# Mutating a minibinder against a polyketide cyclase family protein

The target was a bacterial protein of the polyketide cyclase / dehydrase and lipid transport family. Its binding site spanned a helix, several strands and nearby loops, mixing hydrophobic side chains with charged ones.

Target sequence: MHLEKRFLVRAHRDLAVEVIDRDETLTSLFPDTETAVVSREGDRCTTHSKFQAMGRPAEATFHFTFLMDGNVRFEKVCDGKVWRELRGELSFEEAGEETEVEIRLDGRTKALVPEFTIKGPMQDQLRDMAAALKRCVEEAARG

Starting binder, 63 residues: MSEEEAEKLYKAFYALGKLAERLSKLRGGDDEDLNFLRDYYFLEAERIARGEKKRPKKIKIQL

This is the structural model for those sequences.
Amino acid sequence: MHLEKRFLVRAHRDLAVEVIDRDETLTSLFPDTETAVVSREGDRCTTHSKFQAMGRPAEATFHFTFLMDGNVRFEKVCDGKVWRELRGELSFEEAGEETEVEIRLDGRTKALVPEFTIKGPMQDQLRDMAAALKRCVEEAARG
Amino acid sequence: MSEEEAEKLYKAFYALGKLAERLSKLRGGDDEDLNFLRDYYFLEAERIARGEKKRPKKIKIQL
């Protein structure tokens, strides 16, 4: 399964790239969760999230790698119910005085989870991640 | 989404819910992953049958 979302942020690329590296930005990417940065080693960062999924406690762990070109790769630790593998990339491109951000997701679901069953929720999550990142970057540009 | 597409999705989610339910029973009813999938698939089928476009927050799946 492959999903992507493009959006504009009202900030220069250098600022957007700096903002995504902040702990508070990374934790904001996961709305409606209790998320923390649990380790940082060089160009890598790990987040851990606790949340409720249909009234049940659930957890998720993501590894982020901050690349030299300003882009960010991430992958999920797939020990849950849905994914065999889930990876993504954030890319940042100049668009005049603004930045075009693209979030790409690539994943393989478990046998009992056909892609059509989770495409809608994943698009919802991608939209929420984009809105959170846009807010974080644009707040930083104003402040 | 057309009414015909909605009916196909309803039937698919309902069938998946029944499959997860049967597998859960075969494993003694305490497999939390199967129970989650059963509940998710039945809730999605019900939402589609009611014609609801917006998912309740409790149905959302974190990435």

Initially, the binder's first helix lay against target Leu112, Pro114 and Phe116, and its second reached target Met54, Arg56 and Thr117. Its C-terminal tail ran along the target's helix. All structures and binding effects were computed rather than measured.

Each step mutated the template, meaning the best design so far.

## Step 1: Leu43Glu and Lys58Met

Once Leu43Glu and Lys58Met were in the sequence, predicted affinity was essentially unchanged. Both new residues touched target Met54, but position 58 lost its backbone hydrogen bond there. Gains and losses elsewhere may have balanced out, and the template stayed.

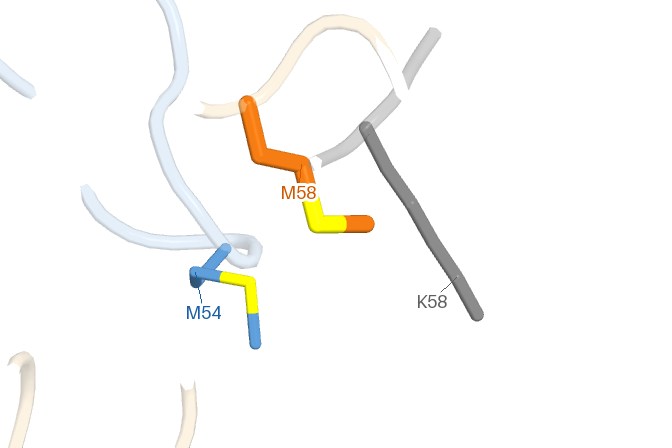
Lys58Met beside target Met54, with the old side chain gray, the new one orange and the target blue. Here and below, any dashes link polar atoms that lie close in one sampled model; the description keeps to bonds found in a majority of the models.

## Step 2: Ile61Phe and Leu63Phe

Let's talk about Ile61Phe and Leu63Phe. They made little difference to modelled binding and were not kept. Phe61 added target Val82 to its neighbors, while Phe63 added target Phe62, Leu126 and hydrogen bonds through its backbone. The extra contacts brought no evident benefit.

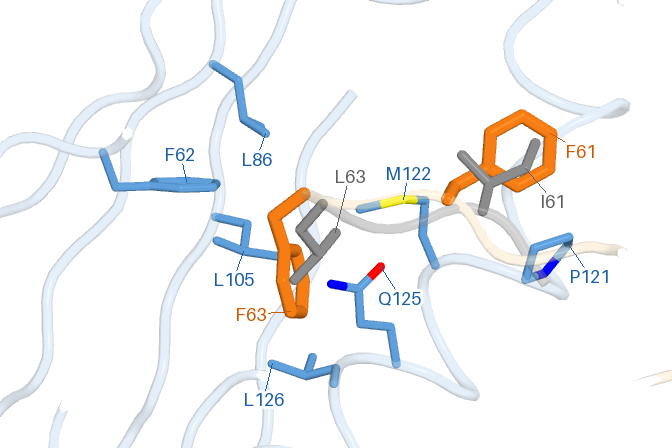
Ile61Phe and Leu63Phe among target Phe62, Leu105, Pro121, Met122 and Gln125.

## Step 3: Glu32Ala and Asn35Asp

In terms of predicted binding, Glu32Ala with Asn35Asp was neither a gain nor a loss. Alanine gave up a salt bridge to target Arg56, which position 35 only grazed in either form. That bridge seemed dispensable, and the template stood.

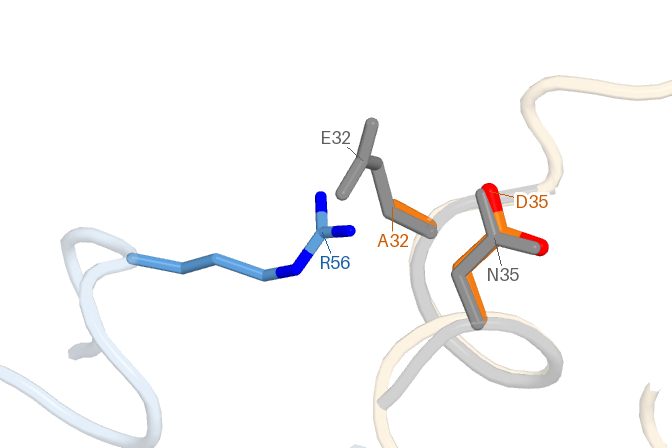
Glu32Ala and Asn35Asp near target Arg56.

## Step 4: Ile61Val

With Ile61Val in place, computed affinity was about the same. Valine, one carbon smaller, still met target Pro121 but no longer Ile118, apparently at little cost. The template kept isoleucine.

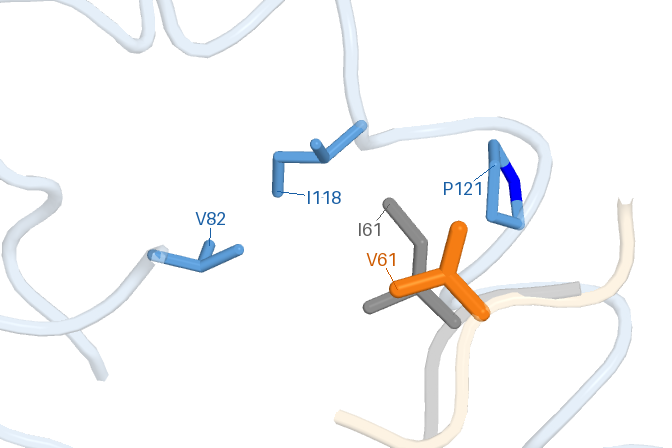
Ile61Val with target Val82, Ile118 and Pro121.

## Step 5: Lys58Tyr

Consider Lys58Tyr. It helped predicted binding and entered the template. Lysine had made a backbone hydrogen bond with target Met54, whereas tyrosine rested against that residue. Aromatic rings pair well with methionine, which may explain a gain not seen in step 1, although Met58 had arrived with another mutation.

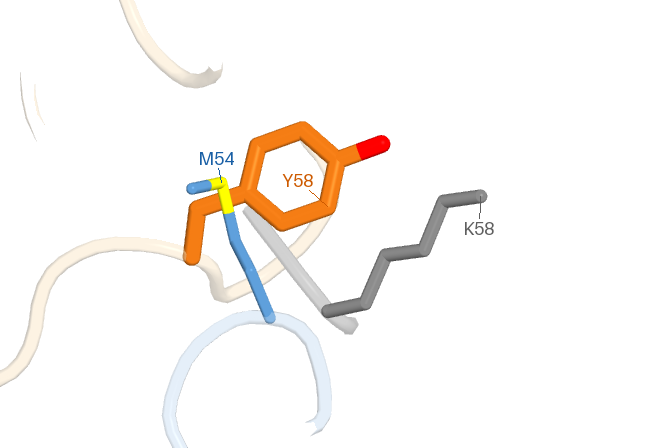
Lys58Tyr beside target Met54, with the old binder overlaid on the new pose.

## Step 6: Arg38Gly and Arg55Lys

For modelled binding, Arg38Gly with Arg55Lys was a large setback, and both were dropped. Lys55 retained target Pro121 but lost Gly120 and the salt bridge to Asp124. Gly38 removed a positive charge near target Arg56, seemingly a relief, but glycine may have destabilized the second helix. Neither mutation was tested alone.

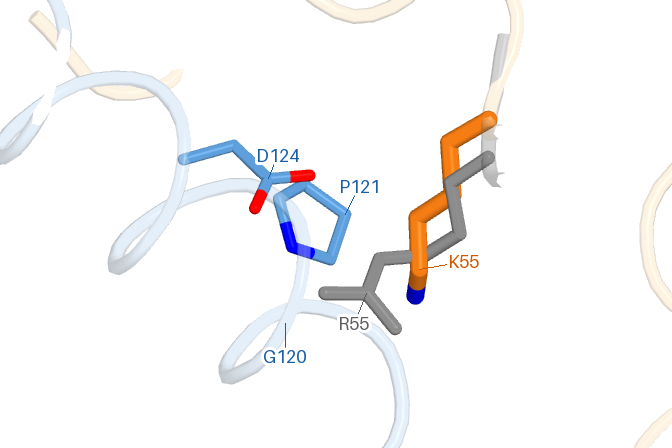
Arg55Lys with target Gly120, Pro121 and Asp124.

## Step 7: Arg27Ala and Ile59Leu

Once Arg27Ala and Ile59Leu were introduced, expected affinity was lower, so the template stayed. Position 59 moved from target Ile118 and Pro121 to Met54. Position 27 had no lasting target contact either way. The cost could have come from the shifted tail or from changes within the binder.

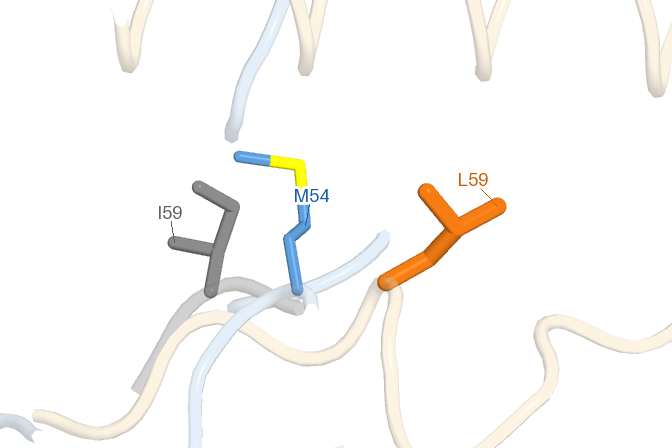
Ile59Leu near target Met54, with the old binder overlaid on the new pose.

## Step 8: Leu23Glu

Let's look at Leu23Glu. It hurt predicted binding and was discarded. Both side chains lay against target Leu112, but a charged carboxylate was probably a poor partner for that hydrophobic residue. Binder Gln62 also lost its hydrogen bond to target Gln125.

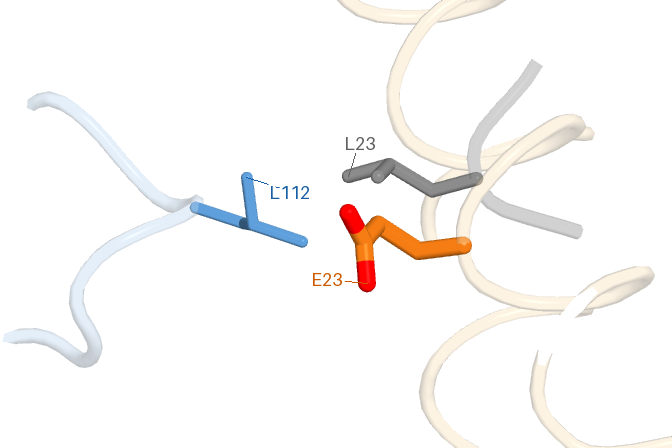
Leu23Glu beside target Leu112.

## Step 9: Glu32Asp and Arg55Phe

In computed binding, Glu32Asp with Arg55Phe was roughly level with the template and was not adopted. Asp32 formed salt bridges with target Arg56 and, newly, Lys81. Phe55 covered target Gly120 and Pro121 as arginine had, without the Asp124 bridge. Losing that bridge was therefore unlikely to explain step 6 by itself.

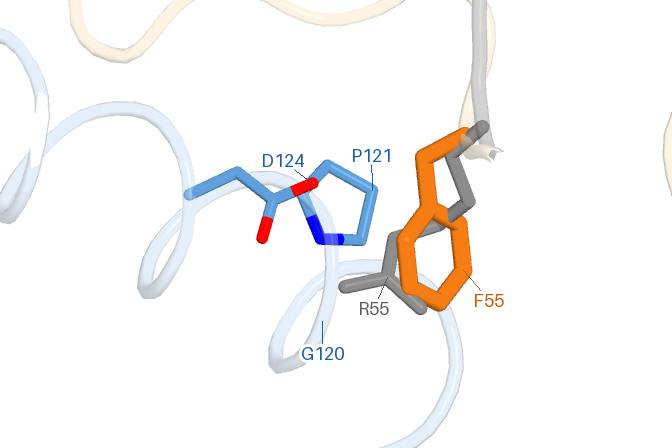
Arg55Phe with target Gly120, Pro121 and Asp124.

## Step 10: Tyr41Ser

With Tyr41Ser in the sequence, predicted affinity was far lower. Tyrosine had leaned on target Thr117 and hydrogen-bonded to the backbone of target Leu112, a span probably beyond serine's reach. The mutant could not be placed reliably, leaving its contacts unknown. Tyrosine stayed.

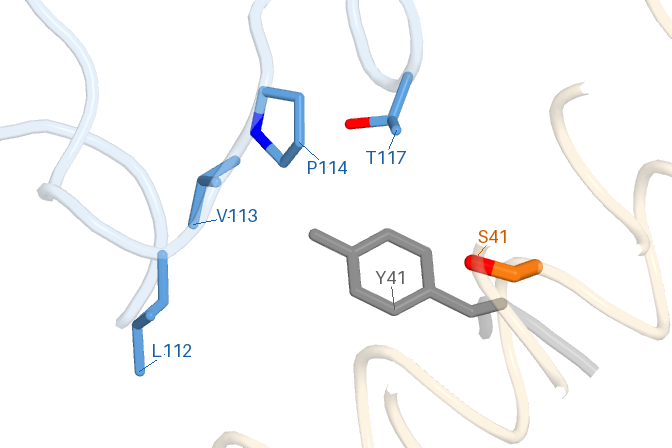
Tyr41Ser with target Leu112, Val113, Pro114 and Thr117.

## Step 11: Asp39Ile

Let's turn to Asp39Ile. It weakened modelled binding and was set aside. A salt bridge to target Arg56 gave way to hydrophobic contact with Met54, and binder Phe36 lost touch with target Ala53. Charge pairing seemed more valuable here than at position 32.

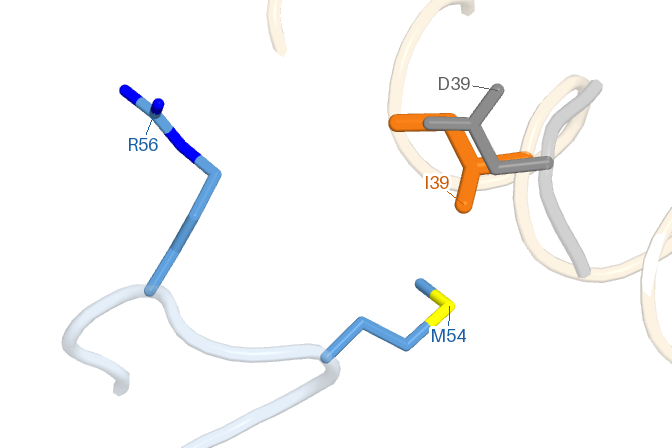
Asp39Ile with target Met54 and Arg56.

## Step 12: Ile59Leu and Lys60Val

In terms of predicted binding, Ile59Leu with Lys60Val was an improvement, and both joined the template. Position 59 left target Ile118 and Pro121 for Asp32, Phe51 and Gln125. Position 60 left target Phe51 for Ile118, Pro121 and Met122, and its backbone hydrogen-bonded to target Trp83 and Gln125.

The tail had apparently reseated, with valine taking over a hydrophobic patch. Ile59Leu had also been in the losing pair of step 7, so its effect may have depended on context.

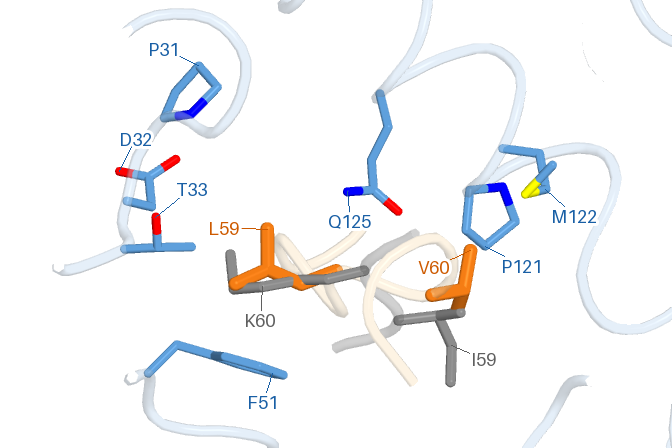
Ile59Leu and Lys60Val among target Asp32, Phe51, Pro121, Met122 and Gln125.

## Step 13: Leu23Ile and Tyr40Asn

Once Leu23Ile and Tyr40Asn were added, computed affinity fell, and neither was kept. Ile23 still touched target Leu112. Asn40 retained target Met54 but lost tyrosine's packing and hydrogen bond with Thr117, while binder Tyr58 slipped off target Met54. Losing the ring looked the likelier cause, though it was not isolated.

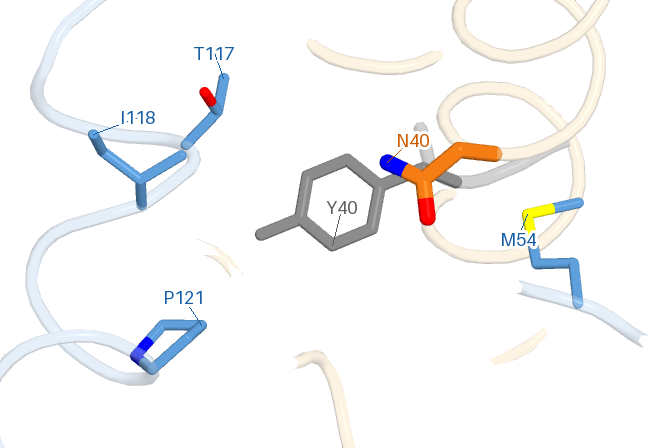
Tyr40Asn with target Met54, Thr117, Ile118 and Pro121.

## Step 14: Leu59Ile and Leu63Phe

Take Leu59Ile and Leu63Phe. Together they sharply reduced predicted binding, so both leucines stayed. Ile59 lost target Gln125. Binder Leu63 by now sat against target Phe51, Ala53 and Val82, and phenylalanine added Ala58 and Lys81 while preserving the backbone hydrogen bonds. These modest changes did not explain so large a drop.

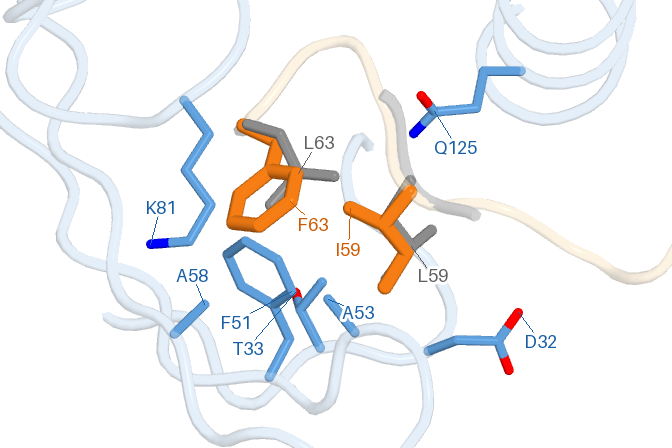
Leu59Ile and Leu63Phe among target Asp32, Phe51, Ala53, Lys81 and Gln125.

## Step 15: Ala20Met and Gln62Met

For expected binding, Ala20Met with Gln62Met was a gain, and the pair was carried forward. Met20 reached target Leu112, where alanine had made no consistent contact. Met62 gave up a hydrogen bond to target Gln125 but kept target Phe30, Phe51 and Ala60 and added target Phe62. Binder Lys57 also gained a salt bridge to target Asp128. Either flexible, nonpolar methionine could have helped by fitting its hydrophobic surroundings.

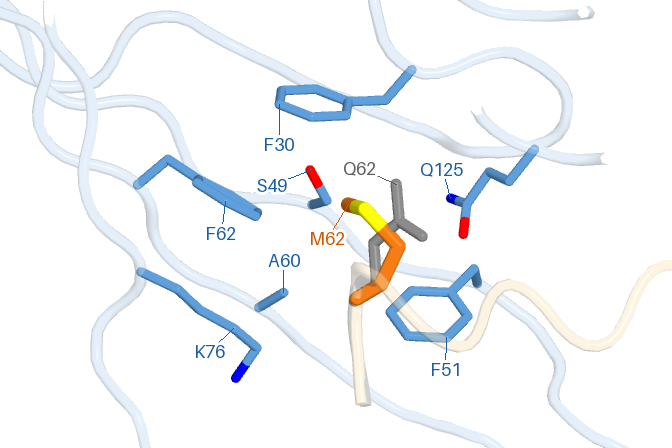
Gln62Met among target Phe30, Phe51, Ala60, Phe62 and Gln125.

## Step 16: Met62Pro

With Met62Pro in place, predicted affinity was lower, so methionine stayed. Proline gained a backbone hydrogen bond to target Lys76 but retained only Phe51 from the target's aromatic cluster. Binder Lys57 lost target Asp32 and Asp128. The short, rigid residue probably underfilled the pocket and altered the tail's path.

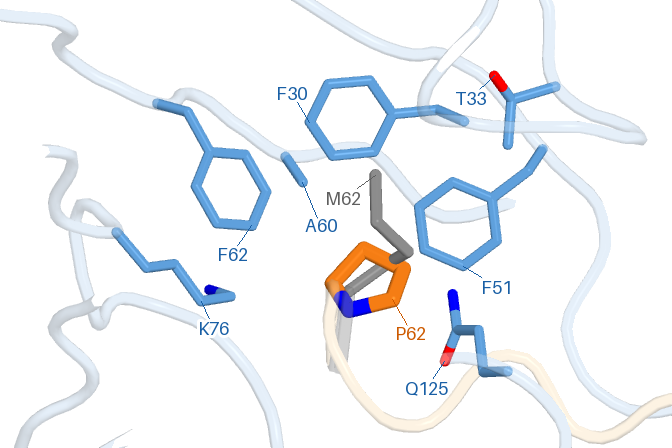
Met62Pro among target Phe30, Phe51, Phe62 and Lys76.

## The resulting design

The best design came from step 15 and carried Ala20Met, Lys58Tyr, Ile59Leu, Lys60Val and Gln62Met. Its predicted binding was far better than the starting binder's, and its interface was modelled with confidence.

Final sequence: MSEEEAEKLYKAFYALGKLMERLSKLRGGDDEDLNFLRDYYFLEAERIARGEKKRPKYLVIML

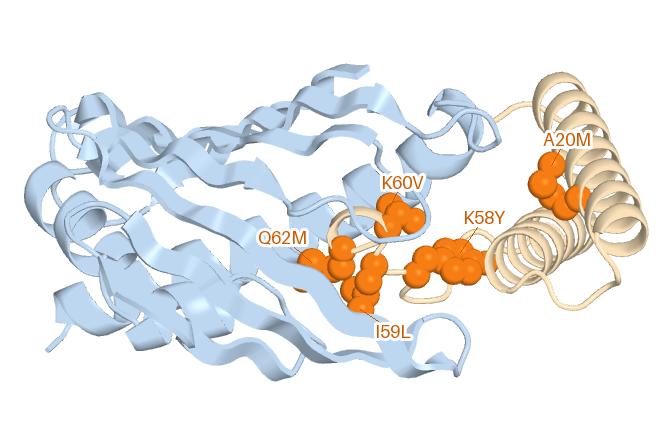
The final complex, with the target pale blue, the binder pale orange and the mutated side chains as orange spheres.

## What this target wants

On the binder's first helix, the predictions favored a hydrophobic face, with Met20 and Leu23 against target Leu112. Binder Leu9, Ala12, Phe13 and Leu16 covered target Phe116 but were never varied. On the second helix, they favored tyrosines at 40 and 41, both reaching the target's backbone, and acidic Asp39 opposite target Arg56.

In the tail, they favored an aromatic at 58 against target Met54, leucine at 59 paired with valine at 60, and flexible, nonpolar methionine at 62 among the target's phenylalanines. Binder positions 32 and 61 appeared more forgiving.

The changes to avoid, by these predictions, were negative charge at 23, a hydrophobic replacement at 39, a small polar residue at 41 and proline at 62. Gly38 with Lys55, Ala27 with Leu59, Ile23 with Asn40, and Ile59 with Phe63 were disfavored as pairs. Bulk alone was not rewarded either, since neither design with phenylalanine at 63 improved predicted binding.